# Changing a minibinder against a lipoyl-binding domain-containing protein

The target is a lipoyl-binding domain-containing protein from Pseudomonadota.

Target sequence: MSTIAVKSDVAGTVWQIHVREGDVVEEDQTLIIMESMKMEIPLMALESGRIVSVLIAEGDVVKDGQDVLLMECD

Starting binder: PSREERIRALFGQIFARHLQRYLPLDPLGARRRFRRFPRRYIPNFNPEVQRILRSVARRVWRRYAPELRRAARAAAQ

The predicted pose of the binder on its target:
Amino acid sequence: MSTIAVKSDVAGTVWQIHVREGDVVEEDQTLIIMESMKMEIPLMALESGRIVSVLIAEGDVVKDGQDVLLMECD
Amino acid sequence: PSREERIRALFGQIFARHLQRYLPLDPLGARRRFRRFPRRYIPNFNPEVQRILRSVARRVWRRYAPELRRAARAAAQ
């Protein structure tokens, strides 16, 4: 079990956050929806795990590769 | 660059990162996961973008398929 950072795939704005601390998520579950290029771009979980912390808020501007969540994975 | 070219570049990067991140962790499952991820991801977009993304996913697959096959074979030994 290890804590990993989930990073944004795009530079953009956080449009919706679909998870909160303590949530258990599955592989390919949508965690955050980003807005970029006038598109809603989902950021999906690479693997199942538990959300440890949410590092951003809706409306925040984030850079490509910026940490947005911490997860605890098996 | 045109809007389509920007979309292709962005999602080419997303698909490639998804594959590259997973491949060393689970070489046996990487091919299955790479086929599955676009099926779950692409429907979130409008039909015109979906068409572009399917084309991009095929190109990324073609680029990395030899590496995926070698890694899966080595892991099965």

None of these binders has been made or tested; all structures and binding effects are predictions.

## Mutant 1

What do R6->K and R36->K do to the binder?

The mutant ranks about level with the starting design, which remains the template, the best design so far. K6 still rests against target M37. R36 forms salt bridges with target E27 and D28; K36 keeps only E27, but binder R33 picks up D28, perhaps compensating.

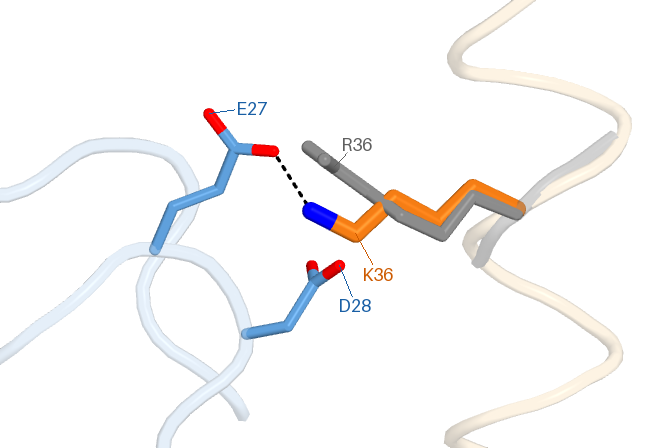
R36->K near target E27 and D28, with the old side chain gray, the new one orange and target residues blue. Each close-up shows one of several predicted models, with close polar atoms joined by dashes; some don't hold up in repeat predictions, and the text doesn't count them.

## Mutant 2

How does Y41->L fare alongside R54->E?

It ranks worse. Leucine, like tyrosine, touches target P42 and M44 from helix 2, and position 54 in helix 3 has no lasting target contact either way. The contacts leave the decline unexplained.

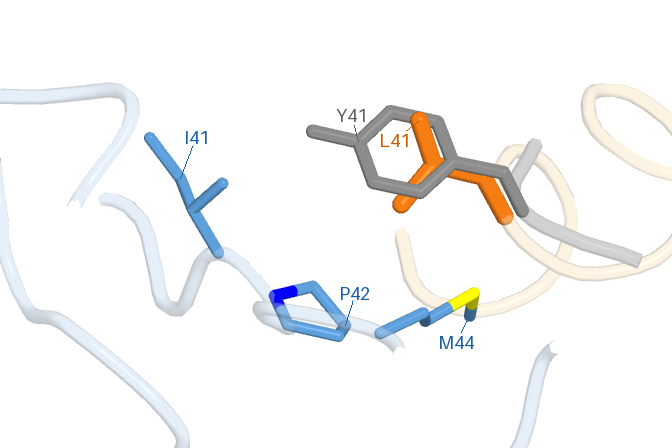
Y41->L beside target I41, P42 and M44.

## Mutant 3

What if helix 1 takes L10->M and R21->P?

The mutant is predicted to bind worse. M10 adds target I41 to leucine's contacts with V10 and M37, but P21 nearly loses target L46. Binder Y22 also leaves L46, and Q13 loses its hydrogen bond to target D64, suggesting that proline distorts the helix.

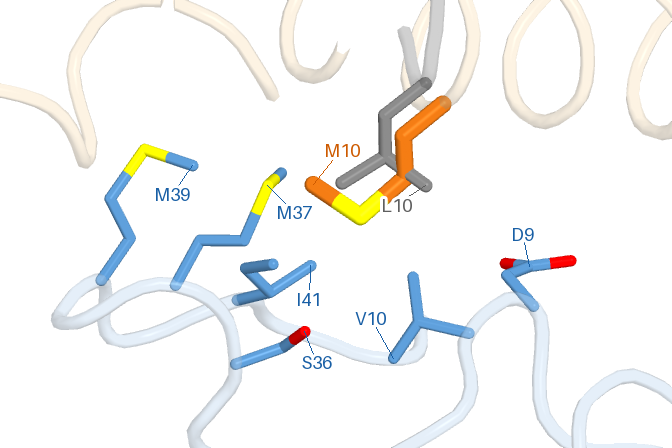
L10->M among target V10, M37, M39 and I41.

## Mutant 4

What happens with Y22->L and Y41->F?

The mutant ranks better and becomes the template. L22 keeps tyrosine's contact with target L46, while F41 adds target I41 to P42 and M44. Binder L25 and R40 gain contacts with target E47 and M44, respectively, though binder I7 leaves target M39. Both changes remove a hydroxyl, which may suit these nonpolar partners.

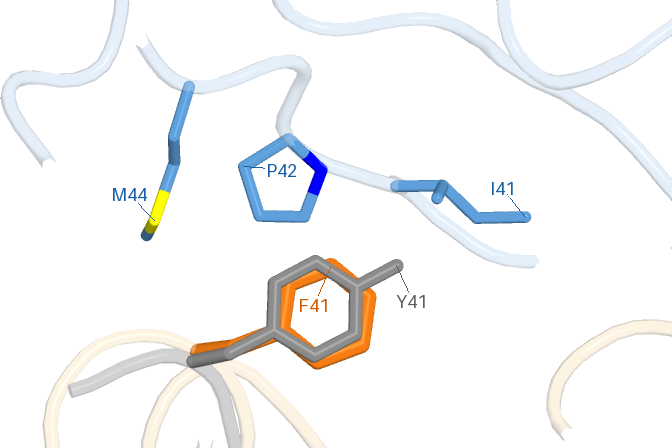
Y41->F beside target I41, P42 and M44.

## Mutant 5

How does the template respond to H18->R and L25->R?

Its rank is essentially unchanged, so neither is kept. Where H18 only grazes the target, R18 pairs with D28, touches L46 and hydrogen-bonds to the backbone of M44 and A45. R25 trades packing against target L46 and E47 for a salt bridge with E47. The cost of drawing charges out of water may cancel these gains.

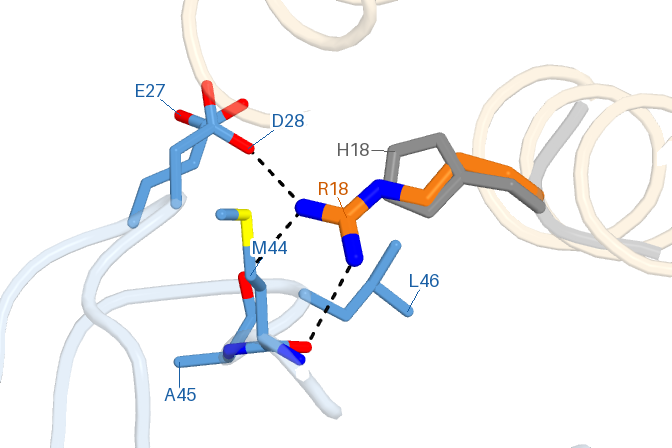
H18->R near target D28, M44, A45 and L46.

## Mutant 6

What comes of R6->F with N44->L?

This pair ranks far worse. In the template, R6 lies against target M37 and N44 against target P42. The mutant cannot be placed reliably on the target, so its contacts offer no explanation.

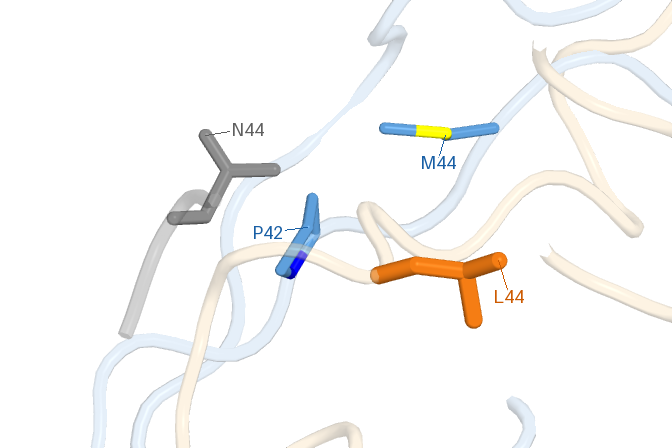
N44->L near target P42 and M44, with the mutant overlaid on the template's pose.

## Mutant 7

Where do L22->M and R33->N leave the binder?

It is predicted to bind much worse. M22 preserves the contact with target L46. In helix 2, N33 offers only a hydrogen bond to target E27, where arginine supplies packing and a salt bridge, and binder R40 leaves target M44. Losing the charge pair is a plausible cause, though neither change is tried alone.

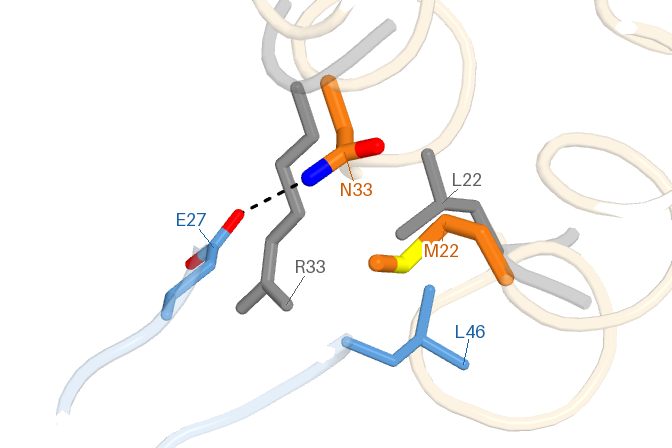
R33->N and L22->M with target E27 and L46.

## Mutant 8

What is the effect of F11->W and F41->D?

The mutant ranks far worse. W11 retains target M39 and I41. D41 abandons target I41, P42 and M44 for a hydrogen bond to T30, and binder R36 loses its salt bridges to target E27 and D28. A carboxylate is probably ill suited to that nonpolar patch.

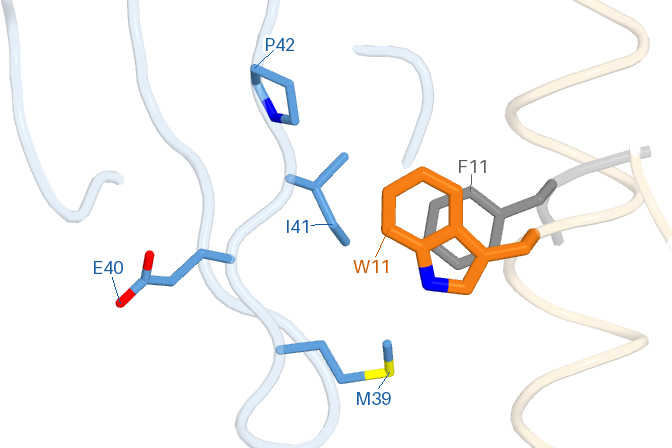
F11->W beside target M39, E40, I41 and P42.

## Mutant 9

How do F41->L and P66->R compare with the template?

They rank about the same and are not kept. L41 holds target P42 and M44 but loses I41, while position 66 in helix 3 makes no regular target contact. An aromatic ring at binder position 41 thus appears dispensable, at least in this pairing.

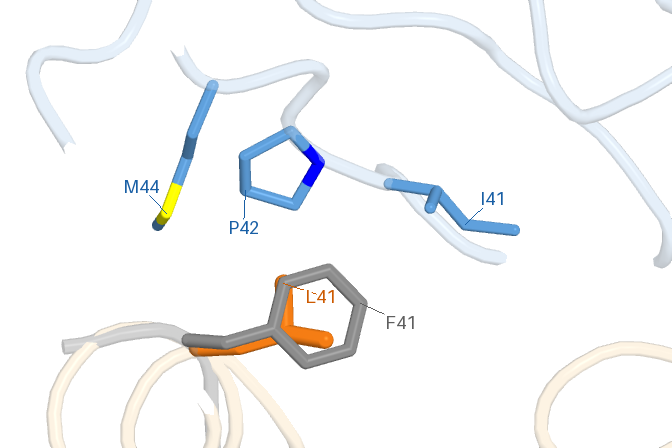
F41->L beside target I41, P42 and M44.

## Mutant 10

What about R21->Y with F41->V?

The result is predicted to bind much worse. Y21 keeps target L46 and hydrogen-bonds to E47, but forfeits arginine's salt bridge to D9. V41 retains only target M44, losing I41 and P42, and binder L22 and L25 slip off target L46. Both the lost charge and valine's short reach may contribute.

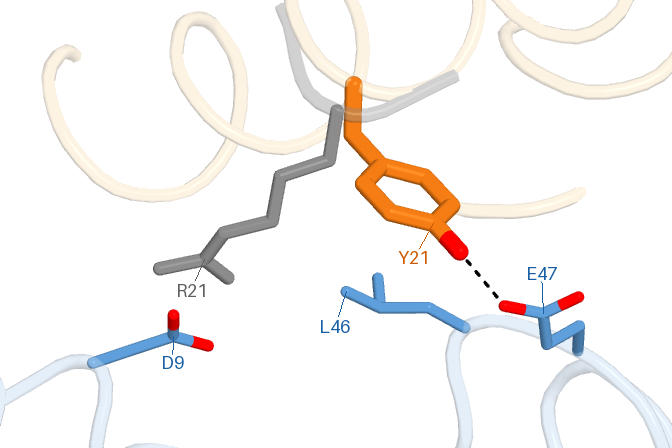
R21->Y near target D9, L46 and E47.

## Mutant 11

What follows from R6->E and R17->H in helix 1?

The binder ranks worse. E6 largely loses contact with target M37. H17 merely brushes target D9, whereas R17 bonds to its backbone and forms a salt bridge with target D64. Both changes make the binder less positive, a likely drawback against these acidic residues.

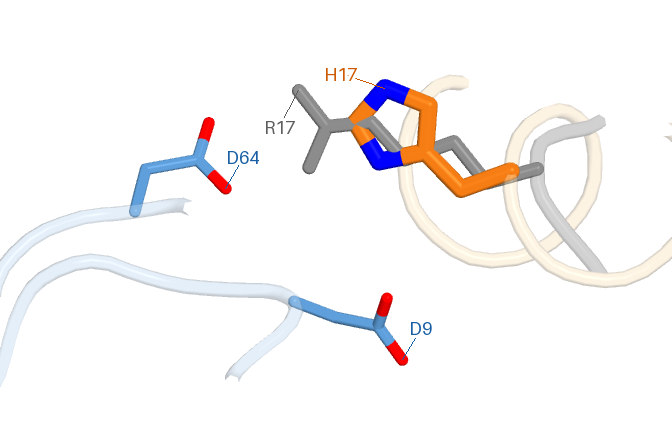
R17->H near target D9 and D64.

## Mutant 12

How does L22->Y do together with L25->R?

It ranks worse, although Y22 keeps target L46 and adds hydrogen bonds to the backbone of L46 and E47. R25 again swaps packing for a salt bridge with target E47, and binder R33 stops packing against target E27. Since mutant 5 tolerates R25, tyrosine is the likelier cause.

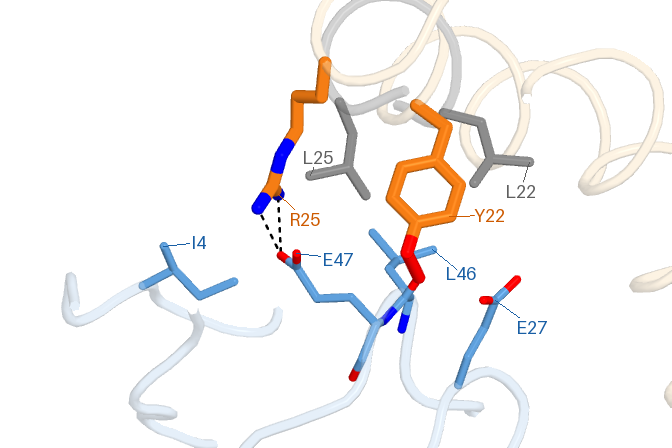
L22->Y and L25->R with target I4, E27, L46 and E47.

## Mutant 13

What do L25->I and F41->W bring?

Predicted binding is far worse. I25 keeps target L46 and E47, and W41 keeps target I41, P42 and M44 while adding a hydrogen bond to the P42 backbone. Binder R40 shifts from target M44 to D28. These contacts hardly explain the drop; tryptophan's bulk or isoleucine's branching might strain the fit.

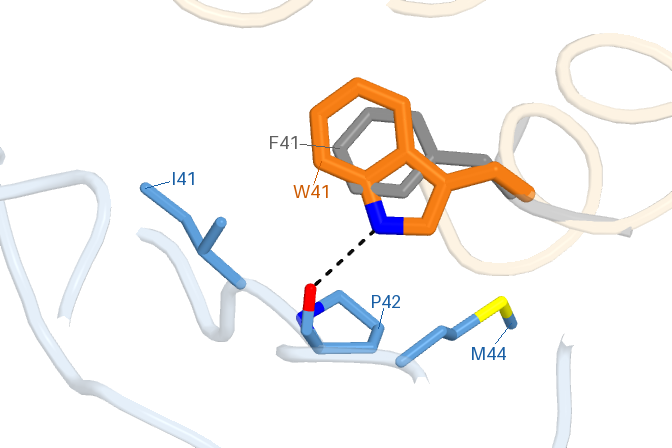
F41->W beside target I41, P42 and M44.

## Mutant 14

How does the binder take R3->P and F37->Y?

It ranks much worse. P3 loses arginine's faint contact with target M37 and M39, and Y37 still meets target M44. However, binder F41 and F45 lose target I41, and binder N44 loses target P42. The added hydroxyl may displace helix 2, though proline could also contribute.

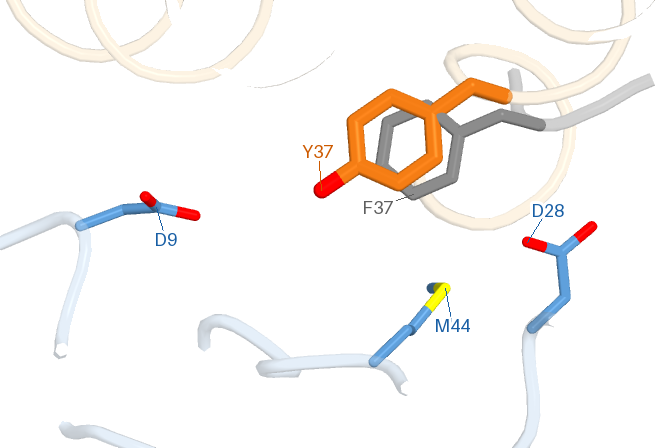
F37->Y near target D9, D28 and M44.

## Mutant 15

What results from L23->I and P38->A?

The mutant is predicted to bind better and becomes the template. Neither position has a lasting target contact, before or after. Elsewhere, binder Q13 and R17 gain polar contacts with target D9 as I14 leaves it, and binder R33 bonds to the backbone of target L46. Replacing proline may steady helix 2, but its effect cannot be separated from that of I23.

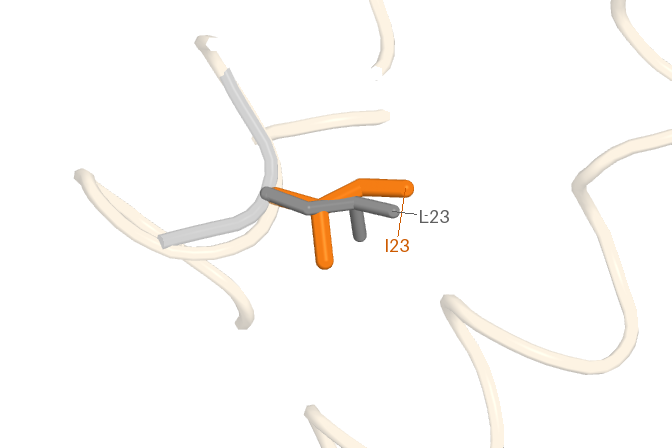
L23->I, with no target residue near enough to show.

## Mutant 16

What if F11->K accompanies F37->Y?

The mutant ranks far worse. K11 keeps target I41 but loses M39, bringing a charge to a nonpolar patch, and binder Q13 and R17 lose bonds to target D64 and D9, respectively. Y37 still touches target M44, yet both mutants carrying it fall sharply, so either change could be responsible.

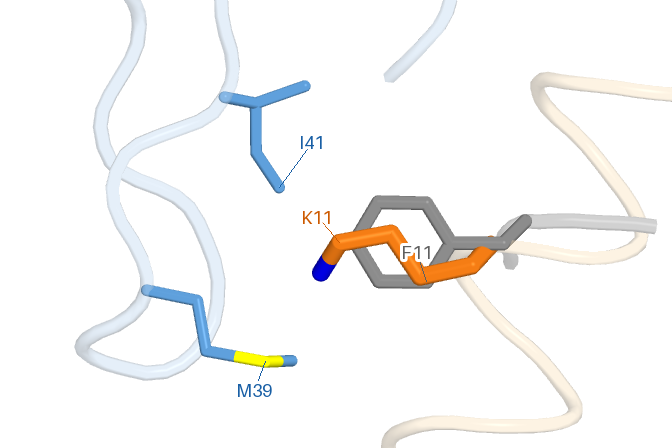
F11->K beside target M39 and I41.

## Which design ranks best?

Mutant 15 does. It carries Y22->L, L23->I, P38->A and Y41->F, and is predicted to bind far better than the start.

Final binder: PSREERIRALFGQIFARHLQRLIPLDPLGARRRFRRFARRFIPNFNPEVQRILRSVARRVWRRYAPELRRAARAAAQ

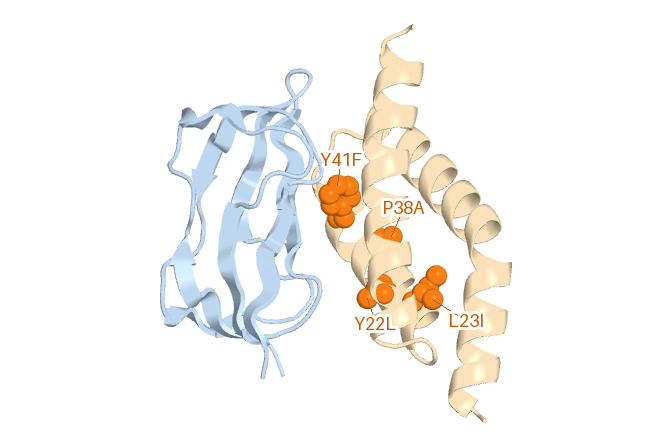
The final complex, with the target pale blue, the binder pale orange and side chains that differ from the start as orange spheres.

## What does this target want from a binder?

The predictions favor a nonpolar center bordered by positive charges, although paired changes make each position's role an inference. Binder L10, F11, F37, F41 and F45 cover target V10, M37, M39, I41, P42 and M44, while L22 and L25 cover target L46. At binder position 41, phenylalanine is favored, and leucine ranks level with it in one pairing. Around this center, binder R17 and R21 pair with target D9, R17 also with D64, and binder R33 and R36 engage the target's E27 and D28 patch. Lysine appears tolerated at binder positions 6 and 36.

The predictions disfavor mutants with a charge at binder position 11 or 41, valine or tryptophan at 41, tyrosine at 22 or 37, proline at 3, 21 or 38, or no arginine at 17, 21 or 33. Extra hydrogen bonds and salt bridges do not by themselves ensure better predicted binding.